Client: The site on 2-iminobutanoate/2-iminopropanoate deaminase poses a mixed chemical problem: greasy side chains lie among many charged ones, both acidic and basic. A binder has to cover the first without stranding the second. Everything we discuss, structures and outcomes alike, is computed by a structure prediction model, not measured, and may not reflect real binding.
The target sequence is: MEITRLHVGKRLSEVAIHNNTIYLAGQIAEDTTQGIVGQTREVLGHVDRLLMEAGSDKTCILSCQIYIADMKDFDGMNEVWDDWVASGHTPPRATVEAKLANPACLVEIVIIAAER
The starting minibinder is: QSLLEEMKKELSKYFEVEEISKDGIRALKIRGDLTLKDIEIIMKIFRKVYLKAKAEGKEDELPFLAFYMKSGGEPTAEDIKAIAKIWKKRFAR

Predicted structure:
Amino acid sequence: MEITRLHVGKRLSEVAIHNNTIYLAGQIAEDTTQGIVGQTREVLGHVDRLLMEAGSDKTCILSCQIYIADMKDFDGMNEVWDDWVASGHTPPRATVEAKLANPACLVEIVIIAAER
Amino acid sequence: QSLLEEMKKELSKYFEVEEISKDGIRALKIRGDLTLKDIEIIMKIFRKVYLKAKAEGKEDELPFLAFYMKSGGEPTAEDIKAIAKIWKKRFAR
């Protein structure tokens, strides 16, 4: 079976697609001077764009793993998430505290989705 | 009228659309933060133009679509081809 990749870089690809399943690289904010609300909005915007490019959308998310640098930001992240998530199509989700590769990143989200 | 011009005309009713060329591949770039409703509109327009192209035996003339977030990076020619293939597959049925 062929694997389709989008936004292929030297170290990683942003998207891999195989067997009707879409795998996103962990998404982080580009503007890390923002607080948790701004960074989460940017991250979820990347998810929306990448899923659309892959022929899908947030109603087709199969799995969501969220990493937060500090659990004090849990409520701020959820404020953005709750406004963003597709009503009637909420995905399975886990949220844990983790030291992120870039210390200015407050949140990272890893998505697996189905094709539409 | 070309399929690229038709798709650009229809998309421009709702979105900021720019024609771009990446490594000799022409594409339509849609700017902005897109909602689910926006995605549905884009897909309906693409389906309409795709079905017309298929009926005329002109699928190879379909314009490539590229999507940009305000802060997102620019896709490569390979990305544009892959996205186009994905979307054609989705509407082949």
What holds the two together at the outset?

Consultant: In the model, mostly greasy contact. Binder L34, I39, F67 and W87 gather around target M52, while I83 and I86 cover target L6. L36 sits at the edge, over target D57 and K58. Polar help comes from D79, which hydrogen-bonds to target H7. One feature looks awkward: binder R90 lies close to target R116, and both are positive.

Client: Start at that edge. L36 is on the binder's second helix. What does the mutation L36V do?

Consultant: The predicted effect is neutral, so the starting design stays the best design so far. V36 still rests on target D57 and K58 and also reaches T59. Valine is smaller than leucine but just as greasy, which probably explains why little changes at this edge.

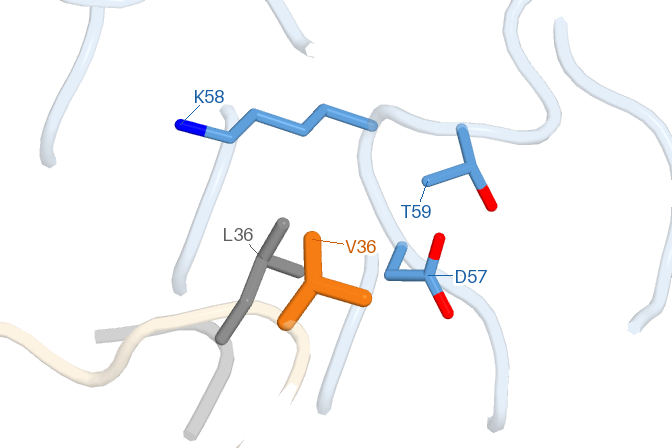
L36V on the binder, with the old side chain in gray, the new one in orange and target residues D57, K58 and T59 in blue. In every panel, a dashed line is a polar contact in that particular model; the text counts only contacts that most of the models share.

Client: And the opposite change in size, L36W, on the same starting design?

Consultant: Again no real difference is predicted, and L36 stays. W36 covers target D57, K58 and T59, much as valine does, while F67 loses its contact with target E53 and M69 its contact with G45. The edge seems to tolerate small and large greasy side chains alike in this arrangement.

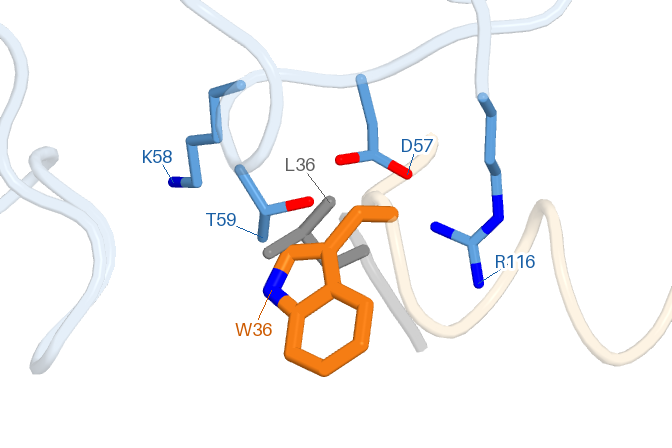
L36W on the binder, beside target residues D57, K58, T59 and R116.

Client: The next candidate is Y68Q/I86F. Y68 is on a strand and only grazes target R49; I86 is on the third helix, against target L6 and A54.

Consultant: It scores below the best design so far, which is kept. The model no longer settles on one way of docking, so there are no new contacts to read. Phenylalanine is bulkier than isoleucine and may crowd the spot by A54, but the loss of the tyrosine ring could matter as well. The pair can't be separated.

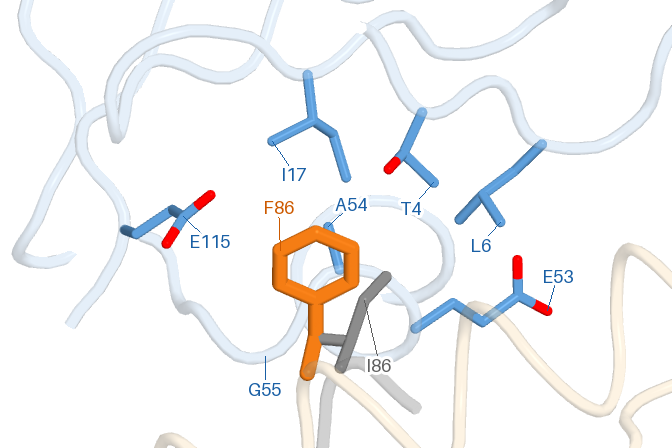
I86F on the binder, near target residues T4, L6, I17, E53, A54, G55 and E115.

Client: Then A82M/R90Y, both on the third helix. A82 lightly touches target R5 and L6, and R90 is the arginine facing R116.

Consultant: This candidate is predicted to diminish binding, and neither mutation is carried forward. R90Y removes the clash of like charges, yet that brings no visible gain. The docking becomes uncertain here too, so the contacts can't say whether the larger side chain at 82 or the lost arginine is to blame.

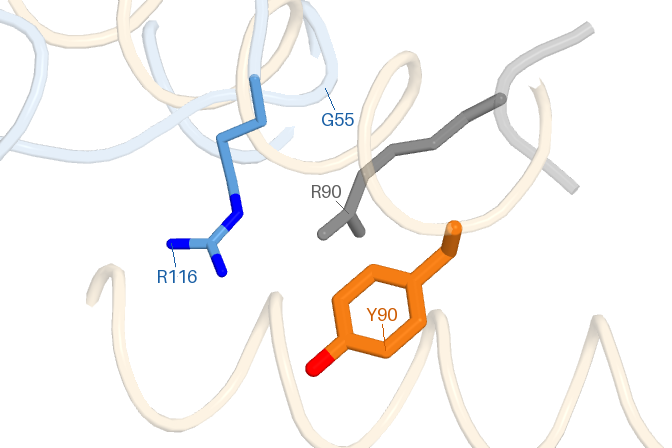
R90Y on the binder, laid onto the earlier design's pose, with target residues G55 and R116.

Client: What about F67M/K85E? F67 is on a strand, against target M52 and E53, while K85 has no steady contact with the target.

Consultant: The prediction is level with the best design so far, which remains unchanged. M67 keeps the contact with target M52 but gives up E53, and E85 is as idle as the lysine was. Methionine is also greasy, so it can plausibly stand in for the ring against M52.

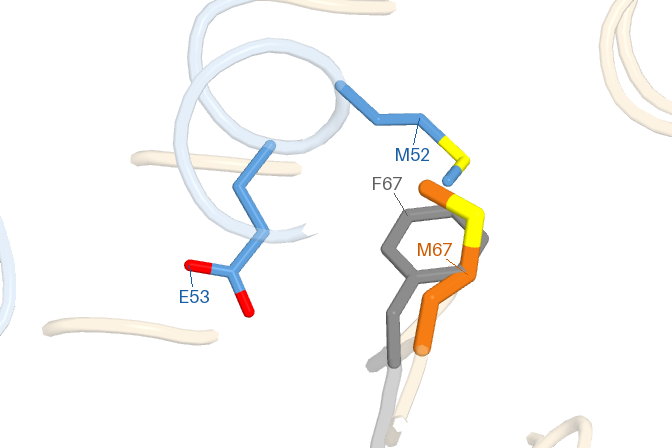
F67M on the binder, beside target residues M52 and E53.

Client: Consider I39E/D79Q. I39 is on the second helix, against target M52; D79, on the third, makes the hydrogen bonds to H7.

Consultant: The predicted effect is negative, and the starting residues stay. Once more the model finds no single reliable docking to inspect. Glutamate would put a charge where a greasy side chain met M52, a likely cost, but D79Q also alters the polar contact with H7, and the two changes are tested only together.

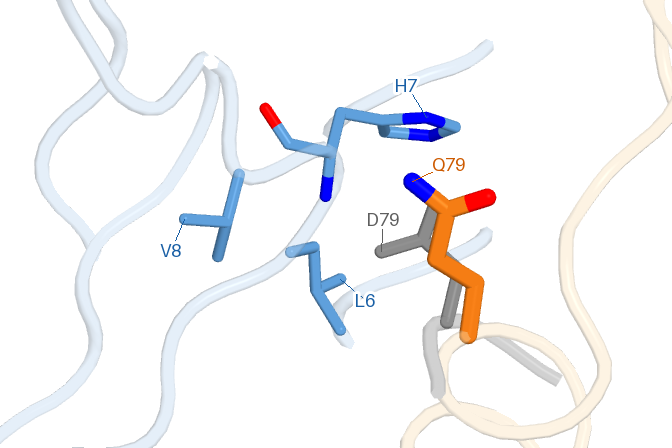
D79Q on the binder, near target residues L6, H7 and V8.

Client: D33N/M43R comes next. D33 is in a loop without steady contact, and M43, on the second helix, only brushes target G55, S56 and R116.

Consultant: It scores above the starting design and becomes the best design so far, so both mutations are carried forward. R43 forms a salt bridge with target D57, although it also lies near the positive R116. Binder E40 now pairs with that R116. The new charge pairs are a reasonable explanation; N33 still touches nothing steadily, so its share is unknown.

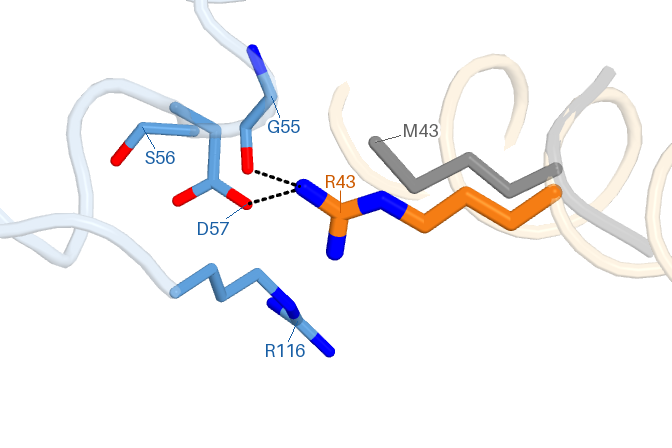
M43R on the binder, with target residues G55, S56, D57 and R116.

Client: With N33 and R43 in place, try M69I/R93Q. M69 is in a loop, against target R49, and R93 ends the chain, away from the target.

Consultant: No meaningful change is predicted, and M69 and R93 stay. I69 touches target G45 as well as R49, but W87 loses its contact with M52. Swapping one greasy side chain for another probably matters little here, and Q93 makes no contact either.

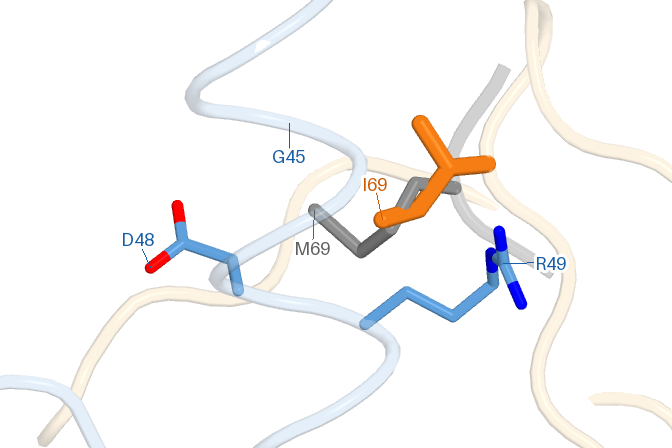
M69I on the binder, beside target residues G45, D48 and R49.

Client: Return to L36V, now on this newer background, where L36 covers target D57, K58 and T59.

Consultant: This time it scores below the best design so far, and leucine is kept. V36 holds K58 and T59 but drops D57. Elsewhere, W87 loses its contact with M52, and R90 a hydrogen bond to the backbone of R116. Valine's smaller surface may cover the edge less well, though it made no difference in the starting design, so the background matters.

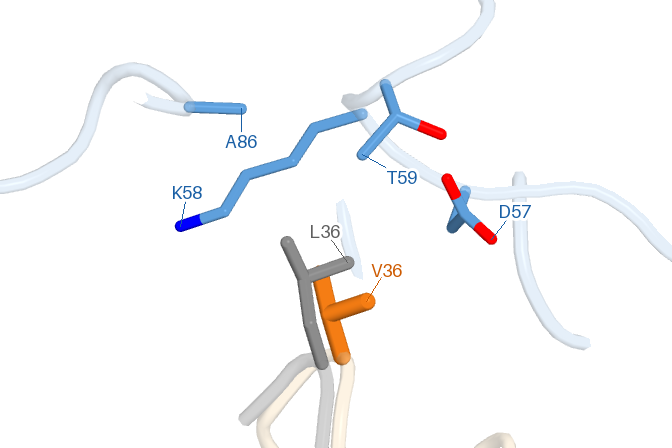
L36V on the newer background, with target residues D57, K58, T59 and A86.

Client: Now E40Q/M69R. E40 holds the salt bridge to target R116, and M69 sits on target R49.

Consultant: The pair is predicted to diminish binding and is not kept. Q40 loses the salt bridge because it carries no charge. R69 gains one with target E14, but it also sits near R49, positive beside positive. One pairing is won and another lost, and the test doesn't show which mutation costs more.

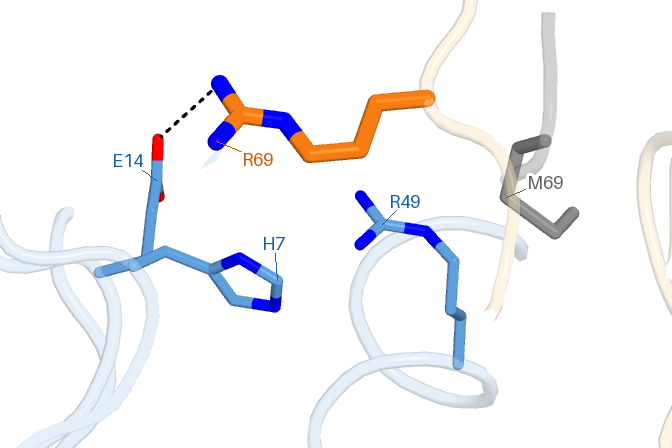
M69R on the binder, with the old binder laid onto the new pose, beside target residues H7, E14 and R49.

Client: And M69K alone, leaving E40 as it is?

Consultant: The predicted effect is negative, and M69 stays. K69 still lies against target R49 but finds no acidic partner, so a positive charge next to a positive arginine is the likely problem. F67 gains contact with R49, and the backbone of S71 a hydrogen bond to target E30, but these don't make up for it in the prediction.

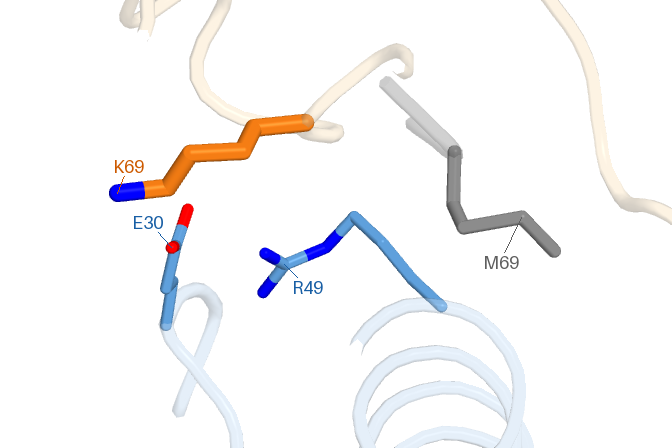
M69K on the binder, with the old binder laid onto the new pose, beside target residues E30 and R49.

Client: What of K37E, on the second helix, where the lysine has no steady contact with the target?

Consultant: It ranks level with the best design so far, and K37 is kept. Neither side chain makes a steady contact. Even a full reversal of charge probably counts for little when it faces no target residue.

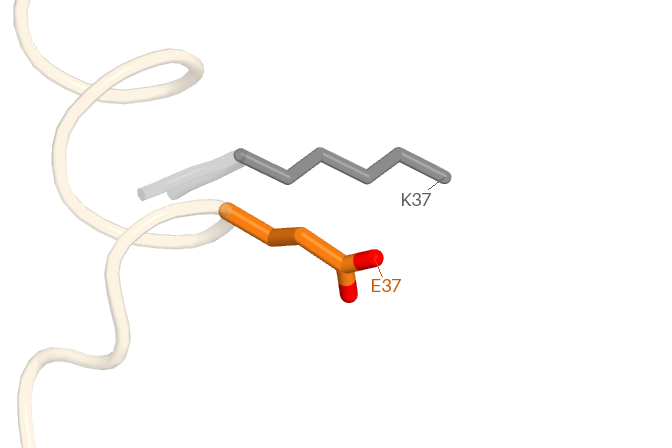
K37E on the binder, at a position with no target residue close enough to be drawn.

Client: The next candidate, L36V/M69K, joins two mutations already tried singly on this same background.

Consultant: Together they are predicted to boost binding by a large margin, and both are carried forward. The whole binder shifts on the target. V36 leaves the edge for target L44 and W84, and its backbone bonds with that of R41. K69 now has a salt bridge with target E14, which may offset its closeness to R49. N33 gains a hydrogen bond to target E30, while E40 loses its pairing with R116. Since each mutation scores lower alone, the gain belongs to the combination.

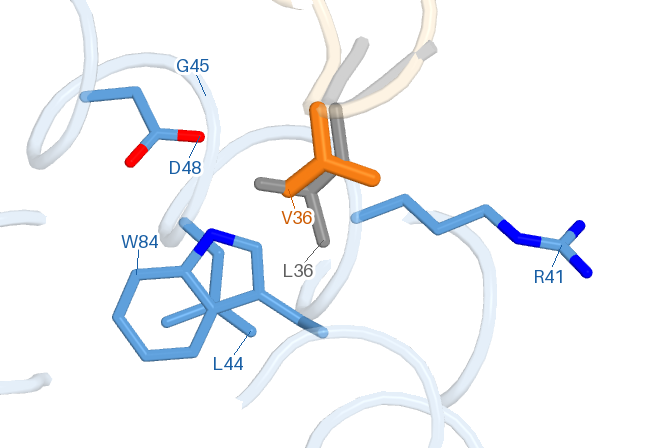
L36V on the binder, with the old binder laid onto the new pose, beside target residues R41, L44, G45, D48 and W84.

Client: From this shifted arrangement, T35S/R43L. T35 is in a loop, against target R41; R43 touches target M52 and hydrogen-bonds to the backbone of S56.

Consultant: The candidate falls far below the best design so far, so T35 and R43 stay. The docking is no longer well defined. Leucine can't make the polar contact that arginine makes, which may be a large part of the loss, but T35S is changed at the same time and its share is unknown.

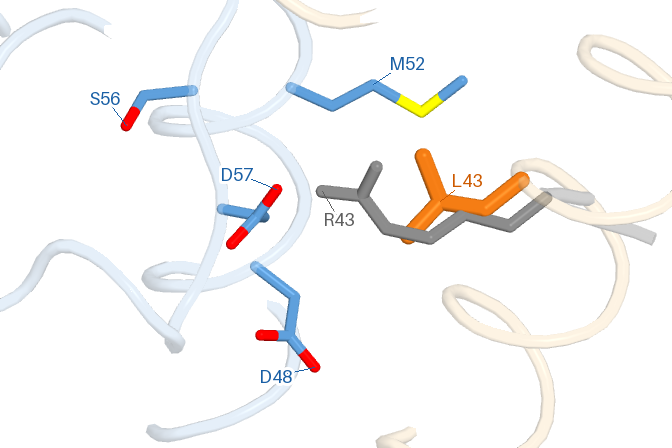
R43L on the binder, laid onto the earlier design's pose, with target residues D48, M52, S56 and D57.

Client: And T35R/V36W, which puts two large side chains next to each other?

Consultant: A large drop is predicted, and neither is kept. R35 loses the contact with target R41, perhaps because both are positive. W36 is back over K58 and T59, without V36's contacts to R41, L44 and W84. Tryptophan may be too big for the place valine occupies in the shifted arrangement. The two effects can't be told apart.

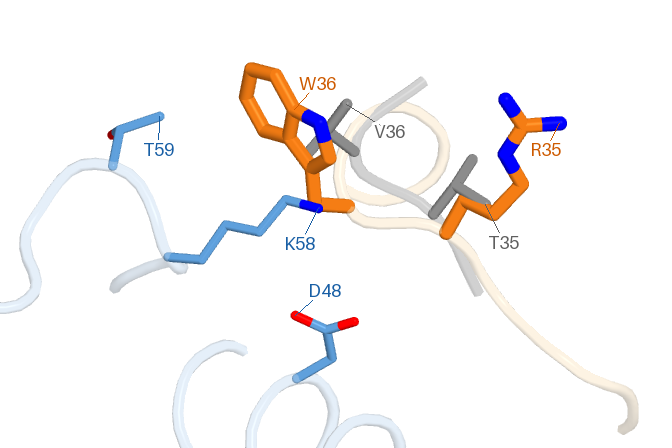
T35R and V36W on the binder, with the old binder laid onto the new pose, beside target residues D48, K58 and T59.

Client: I39 now sits against target G45, D48 and R49. What does I39M do?

Consultant: The predicted effect is positive, and M39 is carried forward. It touches the same three target residues as isoleucine did. The clearer change is nearby: R43 gives up M52 and S56 for a salt bridge with target D48, though it also comes near the positive K58. That new pairing may account for the gain.

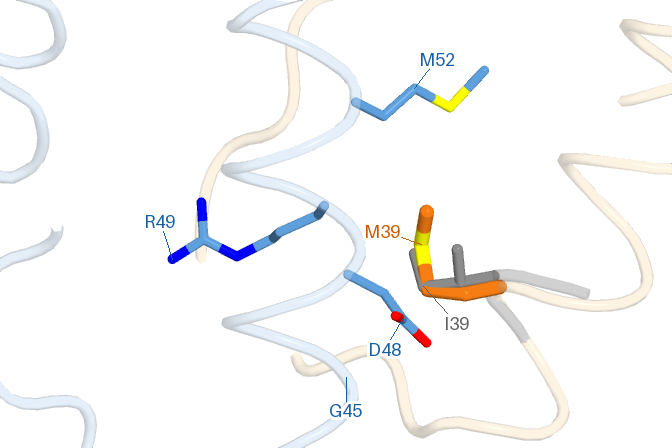
I39M on the binder, beside target residues G45, D48, R49 and M52.

Client: With M39 in place, I42E/I83L. I42 barely reaches target M52, and I83 covers target L6 and E53.

Consultant: It scores far below the best design so far, so both isoleucines stay. L83 keeps the same contacts as I83. E42 now lies against target M52, a charge beside a greasy side chain, and F46 loses its hold there. That mismatch is a plausible cause, but the contacts don't fully explain so large a loss.

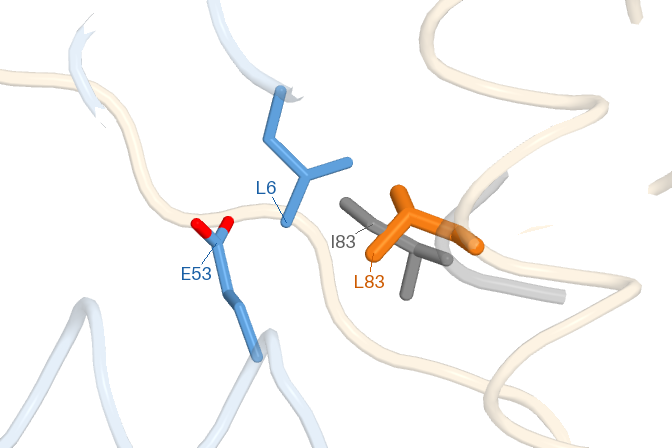
I83L on the binder, beside target residues L6 and E53.

Client: Last, N33P/L65A. N33 is the loop residue bonded to target E30; L65, on a strand, lightly touches M52 and E53.

Consultant: Binding is predicted to weaken greatly, and neither mutation is kept. P33 still touches target E42 but loses E30, since proline's side chain can't hydrogen-bond. A65 loses its light contacts, as a smaller side chain well might. Either change could contribute.

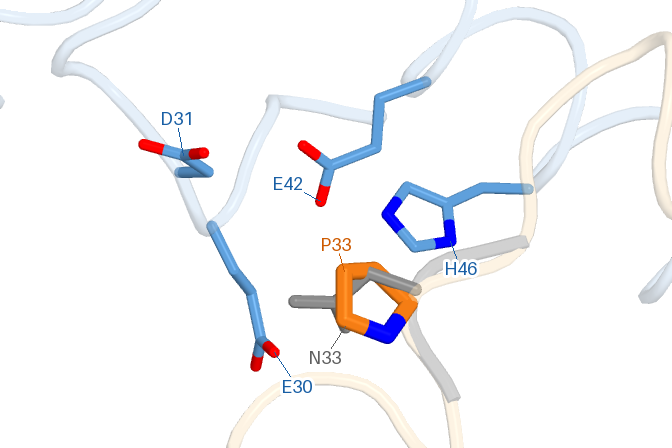
N33P on the binder, near target residues E30, D31, E42 and H46.

Client: So which design finishes on top?

Consultant: The one carrying D33N, M43R, L36V, M69K and I39M, which is predicted to be far better than the start.
Its sequence is: QSLLEEMKKELSKYFEVEEISKDGIRALKIRGNLTVKDMEIIRKIFRKVYLKAKAEGKEDELPFLAFYKKSGGEPTAEDIKAIAKIWKKRFAR

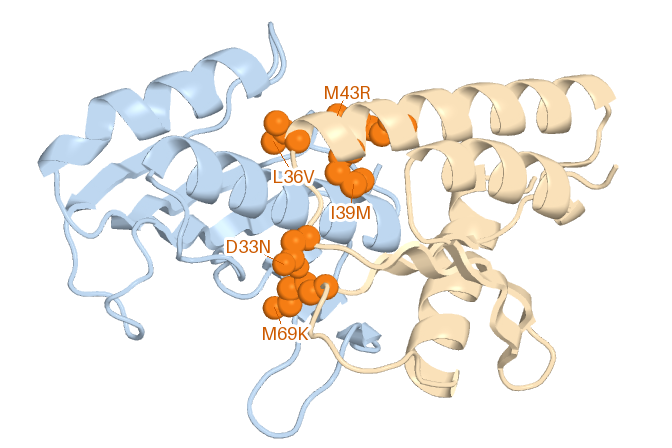
The whole final complex, with the target in pale blue, the binder in pale orange and the side chains that differ from the start as orange spheres.

Client: What does this target want from a binder, then?

Consultant: The predictions favor a greasy core with charges placed opposite their partners. Around target M52, L6 and A54, the core is F46, F67, I83, I86 and W87. Position 67 tolerates methionine in the one pair that tests it, whereas phenylalanine at 86 appears only in a losing pair. Position 39 favors a greasy side chain, with methionine above isoleucine; glutamate there loses, though alongside D79Q.

At the rim, positions 43 and 69 favor positive side chains that can reach target D48 and E14. Lysine at 69 helps only together with valine at 36, and in that arrangement 36 seems to want a small greasy side chain by L44 and W84. Position 33 favors asparagine, which can bond to target E30, and D79 keeps its bond to the backbone of H7.

What to avoid is a positive side chain near R49 without an acidic partner, a charge pressed against M52, and bulk at position 36 once the binder has shifted. Several of these cautions rest on paired mutations, so they remain tentative. The broadest lesson is that a mutation's predicted value depends on its background: L36V is neutral, harmful or part of the largest gain, according to what surrounds it.